Substitutions in a nanobody directed at a Kribbella CdiI domain protein

The target is a CdiI immunity protein domain-containing protein from Kribbella.

Target sequence: MGPTDVVGEWEDFVESCTEGYLDDIYEFNNDLDIRALIERLLNDRNLARFQQMGWVRAQVSEVDEKYRAILRPEIDRPTRPWWEARLPRLAGAELAEEFRLRYGVEVEVVND

Starting nanobody, numbered sequentially along the chain: EVQLVESGGGLVQAGGSLRLSCVASGINVSRNFIAWYRQPPGNERDWVATIFRKFIDYADSVKGRFTVSRDNAKNTLYLQMNSLEPEDTATYYCWDLRDDIWGQGTLVTVSS

The predicted pose of the binder on its target:
């Protein structure tokens, strides 16, 4: 399991969020932790020299930009990493209800 | 609530083996981002290994000697430590990224 596989999982998660993430809060938070793994990999000095890591950084930057574009700015919590400090603007009914109950935040609900 | 309890530490001769356990509650070891750290006497905590879903990685100093595994039915992580060296002497901790929770630690002493 290498860095490109982890970036692929992050990309799949972000795509799900652009459509409205359909699983529950526990799965949502678990998927967010993919980005924490990516952060560790990007900061690993032993990996920084490999040409593959330049491509990995570029791909992460592109996917991060897509995720940032769908986050709601008014829910910024600057003491947490950016991917944890805001919520996606679209979610399935179950996740949206958990956002409301846990964080007091309303997001647009999608049904499928 | 999330809890992590390490056990299995003890005194072992150089070249020997030990298996540490990290029993978890409130989180799922099969999917959560969990790491092993160690703190040598008088030193800072050092990263040892990470497990997250199918991803497993090790610090260079332990690669090939230590193996992380899990028993999902018991919600337990293991750290199998082979070919132990005096430099492996430390208190070993497991850590859950999501909740930023540490176990109490288990002491491993490797005699020369």
């Amino acid at each position: 399991m290498g860095p490109t596989d982890v970036v692929g999982e992050w990309e799949d998660f972000v795509e799900s969020c652009t459509e409205g993430y359909l699983d529950d809060i526990y799965e949502f938070n678990n998927d967010l932790d993919i980005r924490a793994l990516i952060e560790r990999l990007l900061n690993d000095r032993n990996l920084a020299r490999f040409q593959q890591m330049g491509w990995v950084r570029a791909q992460v930057s592109e996917v991060d930009e897509k995720y940032r574009a769908i986050l709601r700015p008014e829910i910024d919590r600057p003491t947490r990493p950016w991917w944890e400090a805001r919520l996606p603007r679209l979610a399935g009914a179950e996740l949206a209800e958990e956002f409301r109950l846990r964080y007091g935040v309303e997001v647009e609900v999608v049904n499928d | 609530e999330v809890q992590l309890v390490e056990s299995g530490g003890g005194l072992v001769q150089a070249g020997g083996s030990l298996r540490l356990s990290c029993v978890a509650s409130g989180i799922n070891v099969s999917r959560n981002f969990i790491a092993w750290y160690r703190q040598p006497p008088g030193n800072e905590r050092d990263w040892v290994a990470t497990i997250f879903r199918k991803f497993i990685d090790y610090a260079d100093s332990v690669k090939g000697r230590f193996t992380v595994s899990r028993d999902n039915a018991k919600n337990t992580l293991y750290l199998q430590m082979n070919s132990l060296e005096p430099e492996d002497t430390a208190t070993y901790y497991c850590w859950d990224l999501r909740d930023d929770i540490w176990g109490q630690g288990t002491l491993v002493t490797v005699s020369s």

None of these binders was made or assayed, so all structures and binding effects are predictions.

The L97N mutant outperforms the starting nanobody in silico. In CDR3, L97 rests against target D33, whereas asparagine hydrogen bonds to it, probably a better match for a carboxylate. This mutant becomes the parent sequence.

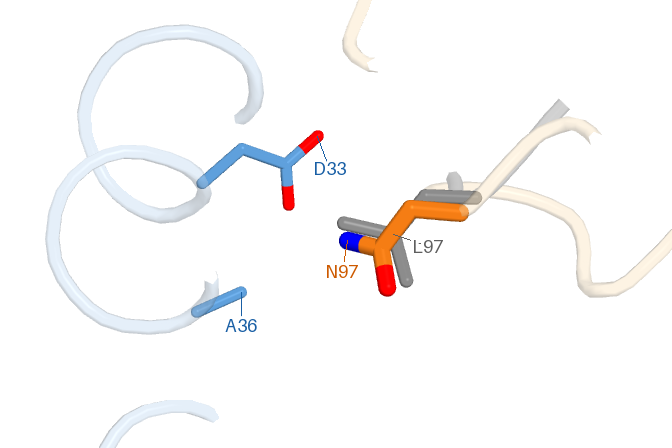
L97N beside target D33 and A36, with the old side chain in gray, the new one in orange and target residues in blue. Throughout, dashed lines are the polar contacts of just the one model drawn; the text counts only contacts that most of the models share.

T50S/F52M/F55M, in CDR2, is predicted to weaken binding and is dropped. Binder position 50 still only grazes target R40. M52 keeps the phenylalanine's contacts with target N30, D33, I34 and L37, while M55 retains target V6 and L37 and adds M1. Flexible chains may fill these sites less well than rings, but the substitutions cannot be judged separately.

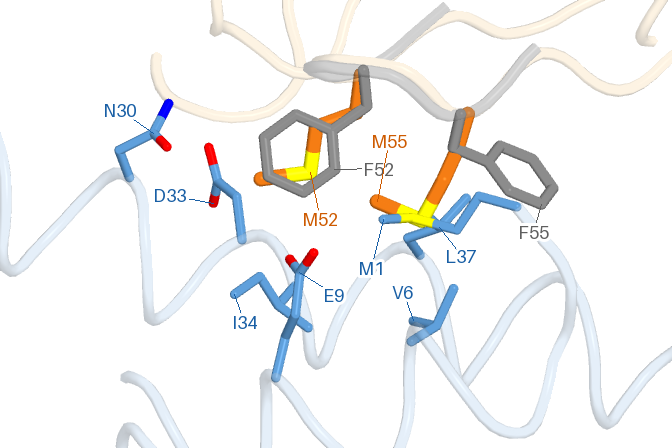
F52M and F55M near target V6, N30, D33, I34 and L37.

F55W is expected to enhance affinity. Binder F55 lies against target V6 and L37, and tryptophan extends this contact to M1 and E9. The broader ring plausibly buries more of this partly nonpolar surface. W55 joins N97 in the parent sequence.

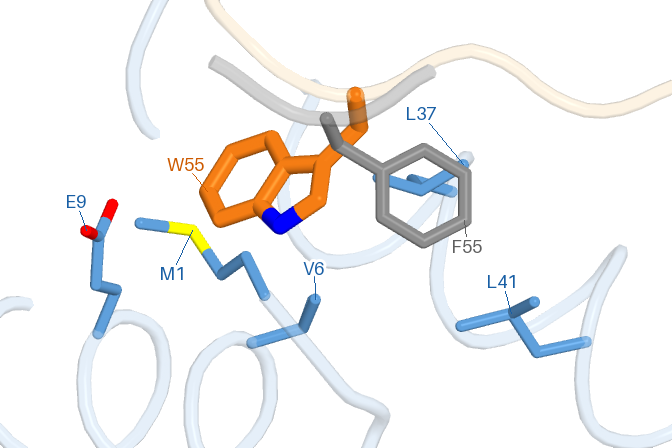
F55W with target M1, V6, E9 and L37.

With F52T, predicted binding weakens sharply, and no reliable complex emerges. The parent's F52 lies across target N30, D33, I34 and L37, a helical surface that small, polar threonine probably cannot cover. F52 stays.

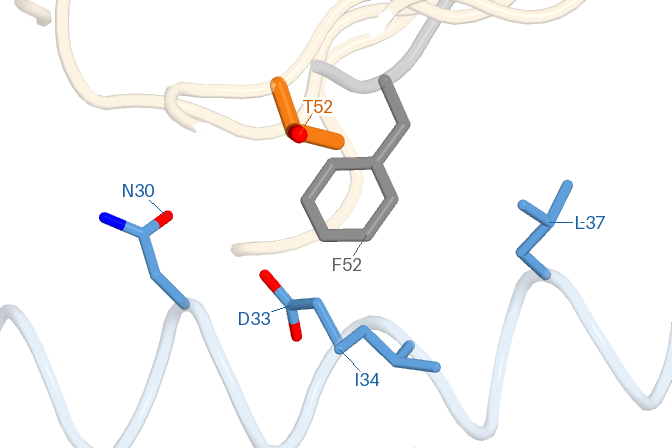
F52T with target N30, D33, I34 and L37.

F33L, in CDR1, leaves predicted affinity about the same and is not adopted. Leucine gives up the ring's contact with target D33 but keeps A36 and L37, which may be the nonpolar contacts that matter. Elsewhere, binder R31 settles against target N30, and binder D100 pairs with target R80.

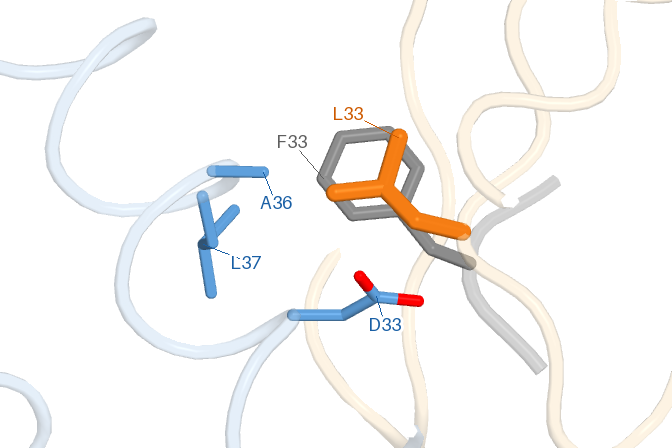
F33L with target D33, A36 and L37.

The CDR3 substitution D100R performs on a par with the parent in silico. Binder D100 hardly reaches target R80. Arginine forms a salt bridge with target E84 but also lies against the positive R80, so attraction and repulsion may cancel. The parent is unchanged.

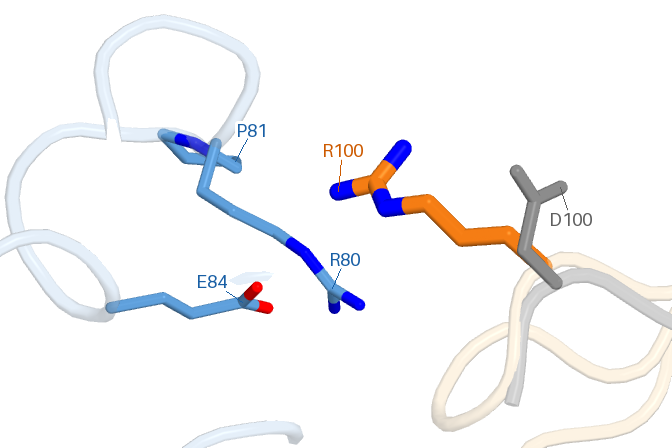
D100R with target R80, P81 and E84.

R98G is expected to reduce affinity greatly and is rejected. Despite the nearby positive charge of target R77, binder R98 forms salt bridges with target D33 and E84 and lies against N29, hydrogen bonding to its backbone. Glycine loses these interactions and may also loosen CDR3. New contacts from binder F33 and T50 to target R40, and from binder D100 to target R80, apparently cannot compensate.

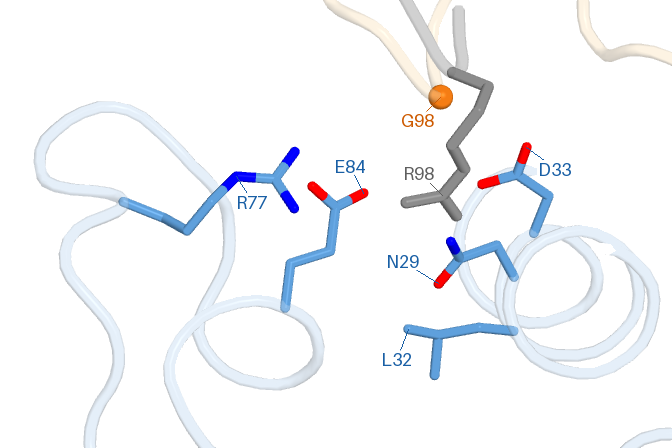
R98G with target N29, D33, R77 and E84.

The R53I mutant underperforms severely in silico, with no dependable docked structure. In the parent's CDR2, R53 hydrogen bonds to target N30, forms a salt bridge with D31 and leans on I34. Isoleucine offers only nonpolar contact, suggesting that the polar interactions are important. R53 is retained.

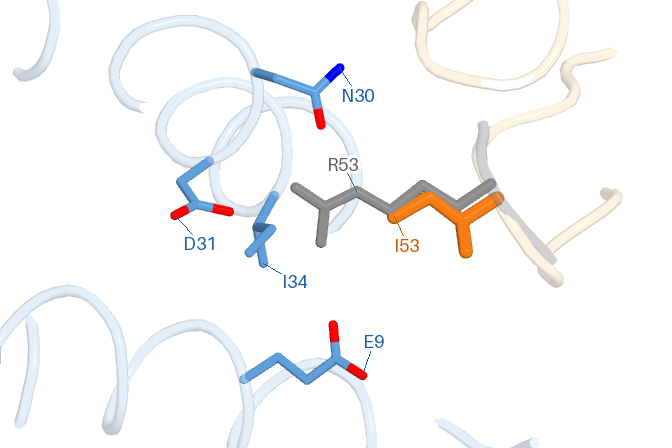
R53I, overlaid on the parent's pose, with target E9, N30, D31 and I34.

R31K/F52I/R98K is predicted to weaken binding drastically and is discarded. Its position on the target is uncertain. The lysines preserve charge but may not reproduce the salt bridges from binder R31 to target E27, or from binder R98 to target D33 and E84. The ring at binder position 52 is lost too, so the cause is unresolved.

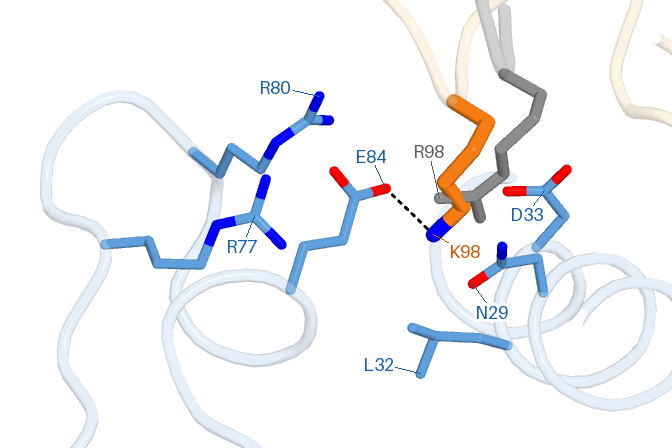
R98K with target N29, D33, R77 and E84.

For D57L, in CDR2, the expected affinity is essentially unchanged. Aspartate only brushes target L41, while leucine contacts L37, R40 and L41, and binder K63 gains a salt bridge with target D44. These added contacts do not explain the neutral result. The parent keeps D57.

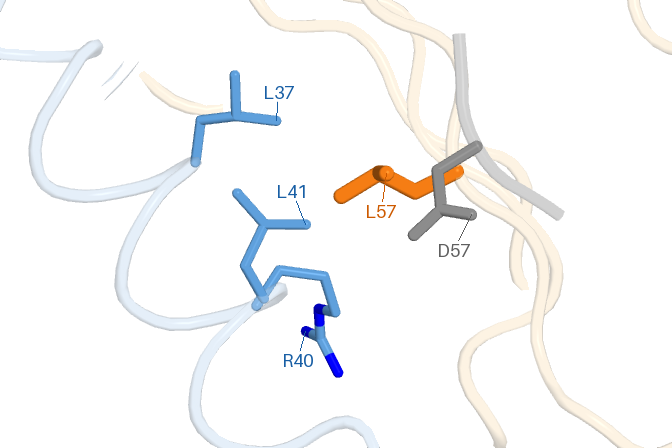
D57L with target L37, R40 and L41.

F33W underperforms the parent in silico and is set aside. Tryptophan keeps target A36 and L37 but exchanges D33 for R40. Binder T50 gains a hydrogen bond to target R40, yet binder N97 loses its bond to target D33, and binder W55 trades target E9 for L41. Since leucine is tolerated here, the extra bulk may be disturbing its neighbors.

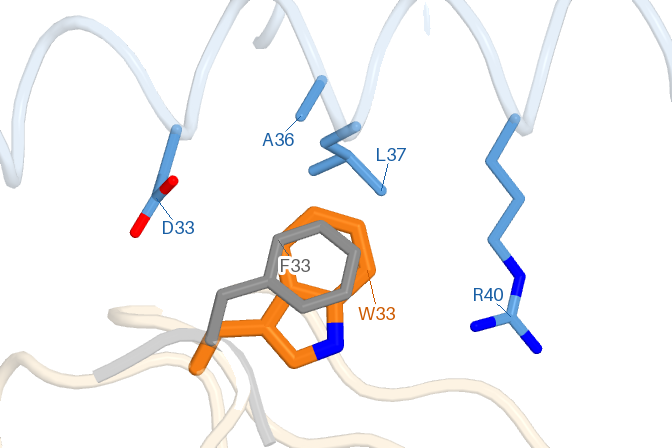
F33W with target D33, A36, L37 and R40.

F52I alone is expected to reduce affinity steeply, leaving no trustworthy binding geometry. Isoleucine is hydrophobic, so covering target N30, D33, I34 and L37 seems to require the reach or flat shape of F52 as well. This substitution could by itself account for the R31K/F52I/R98K result. The parent stands.

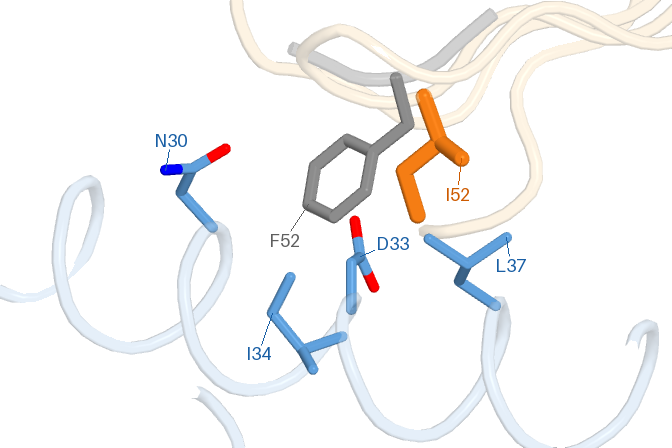
F52I with target N30, D33, I34 and L37.

R53S/N97H/R98L falls far below the parent in silico and cannot be placed reliably. It removes the arginines that pair with target D31, D33 and E84, and replaces N97, which in the current parent hydrogen bonds to target D33 and R80. Losing either arginine could be enough, so little is learned about histidine. None of the substitutions is kept.

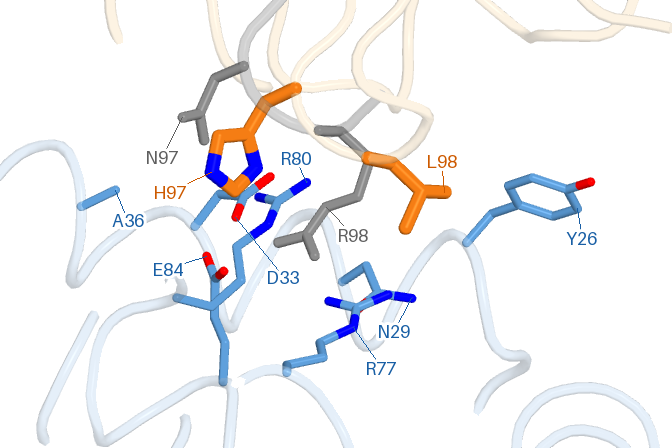
R98L and N97H with target N29, D33, R77, R80 and E84.

The prediction for R31W/F33I/R53K is much weaker binding, again without a credible complex. Tryptophan cannot keep the salt bridge from binder R31 to target E27, isoleucine reshapes the contact with target A36 and L37, and lysine may not bridge target N30 and D31 as binder R53 does. Their effects cannot be separated, and the mutant is dropped.

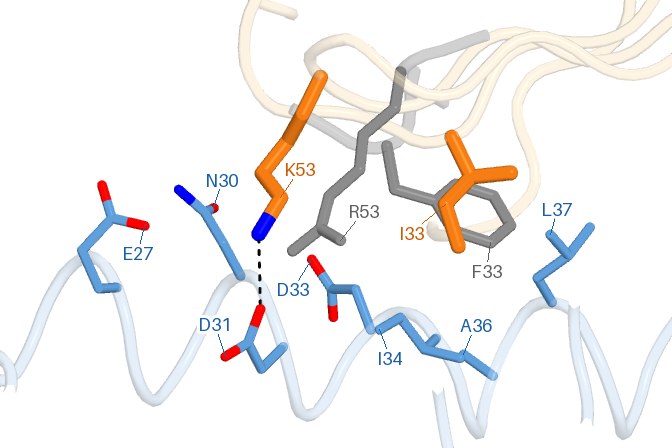
F33I and R53K with target N30, D31, D33, A36 and L37.

F33Y/W55R/R98Q is expected to reduce affinity, so the parent remains. Binder Y33 preserves the phenylalanine's contacts. R55 touches target L37 and hydrogen bonds to the M1 backbone but leaves V6 and E9, while Q98 contacts target N29 without the arginine's salt bridges. These losses probably outweigh a new salt bridge between binder D100 and target R80.

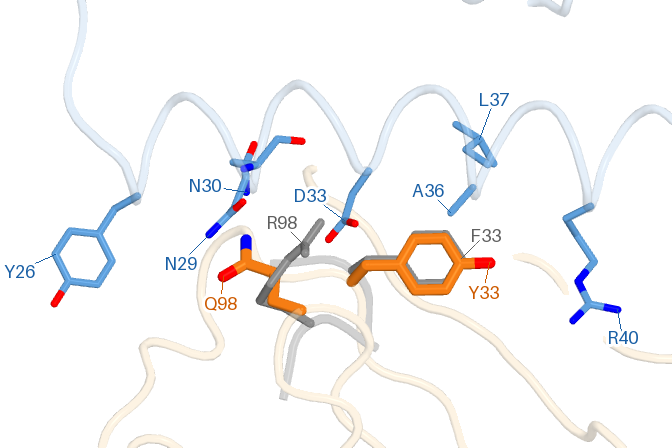
R98Q and F33Y with target N29, D33, A36 and L37.

S30R/W55R/R98Q also underperforms in silico and is not carried forward. Binder position 30, in CDR1, makes no lasting target contact with either side chain. R55 lies against target L37 and L41, away from M1, V6 and E9. Q98 touches target N29 and makes a backbone hydrogen bond with R77 but no salt bridges, although binder D100 again pairs with target R80. The substitutions shared with the previous mutant are the likely cause.

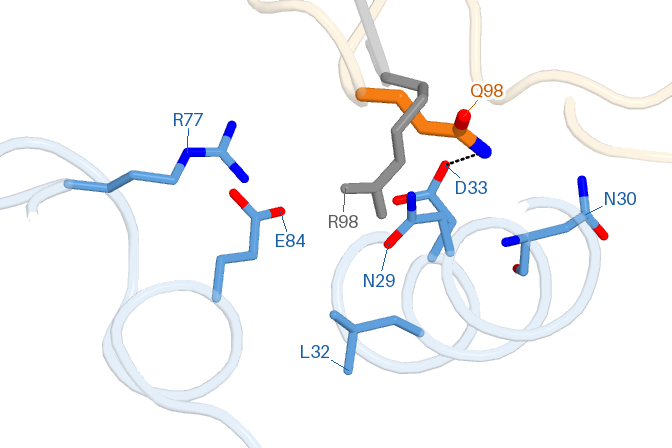
R98Q with target N29, D33, R77 and E84.

R53G is predicted to weaken binding severely, and the model finds no convincing complex. Glycine removes the side chain that engages target N30, D31 and I34. As with isoleucine, losing the charged, hydrogen-bonding group is a likely reason. The parent keeps R53.

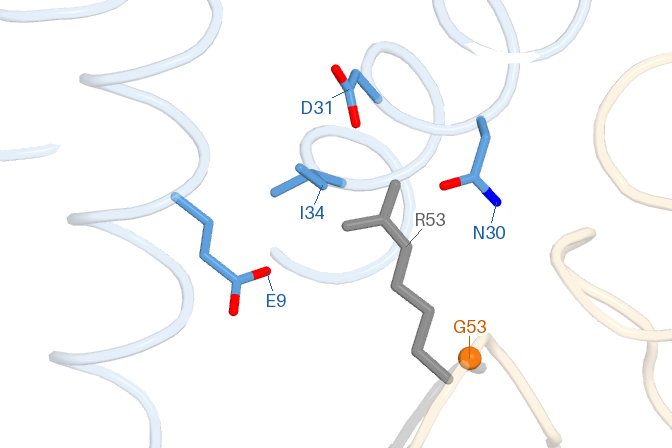
R53G with target E9, N30, D31 and I34.

R31F/D57E/N97Y outperforms the parent in silico and replaces it. Binder F31 gives up the salt bridge with target E27 but lies against N30 and keeps the backbone hydrogen bond to it. The longer E57 makes fuller contact with target L41. Y97 loses the asparagine's side-chain hydrogen bonds but covers target D33, A36 and R80, keeps the backbone bond with R80 and hydrogen bonds to E84, while binder F33 loses touch with target D33. Tyrosine's combination of ring and hydroxyl may suit this mixed surface, but no substitution can be credited individually.

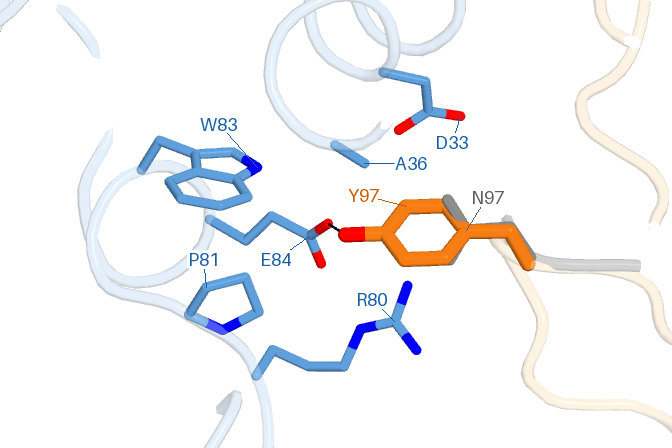
N97Y with target D33, A36, R80 and E84.

This mutant is the best design overall. It carries R31F/F55W/D57E/L97Y relative to the starting nanobody and far outperforms it in silico, with a confidently modelled interface.

Final sequence: EVQLVESGGGLVQAGGSLRLSCVASGINVSFNFIAWYRQPPGNERDWVATIFRKWIEYADSVKGRFTVSRDNAKNTLYLQMNSLEPEDTATYYCWDYRDDIWGQGTLVTVSS

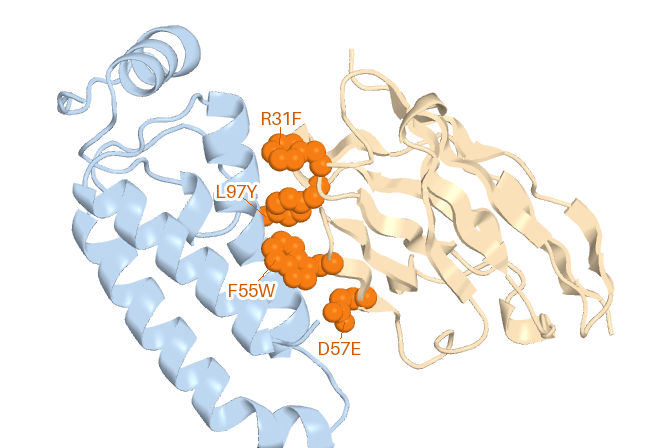
The final complex, with the target in pale blue, the binder in pale orange and side chains that differ from the start as orange spheres.

Against this target, the predictions favor a binder that covers the helical surface around target I34, A36 and L37 while pairing with the neighboring acidic residues. Binder F52, R53 and R98 appear to carry the interface: a flat ring over target I34 and L37, an arginine for target N30 and D31, and another for target N29 and D33. Tryptophan is favored at binder position 55, reaching toward target M1, V6 and E9. Binder position 97 does well with a side chain that can hydrogen bond, either asparagine or, together with F31 and E57, tyrosine. Binder position 33 accepts phenylalanine or leucine, and positions 57 and 100 seem permissive.

The predictions argue against threonine or isoleucine at binder position 52, removal of R53 or R98, and tryptophan at position 33. Added contacts alone do not ensure stronger predicted binding, especially when they displace existing ones.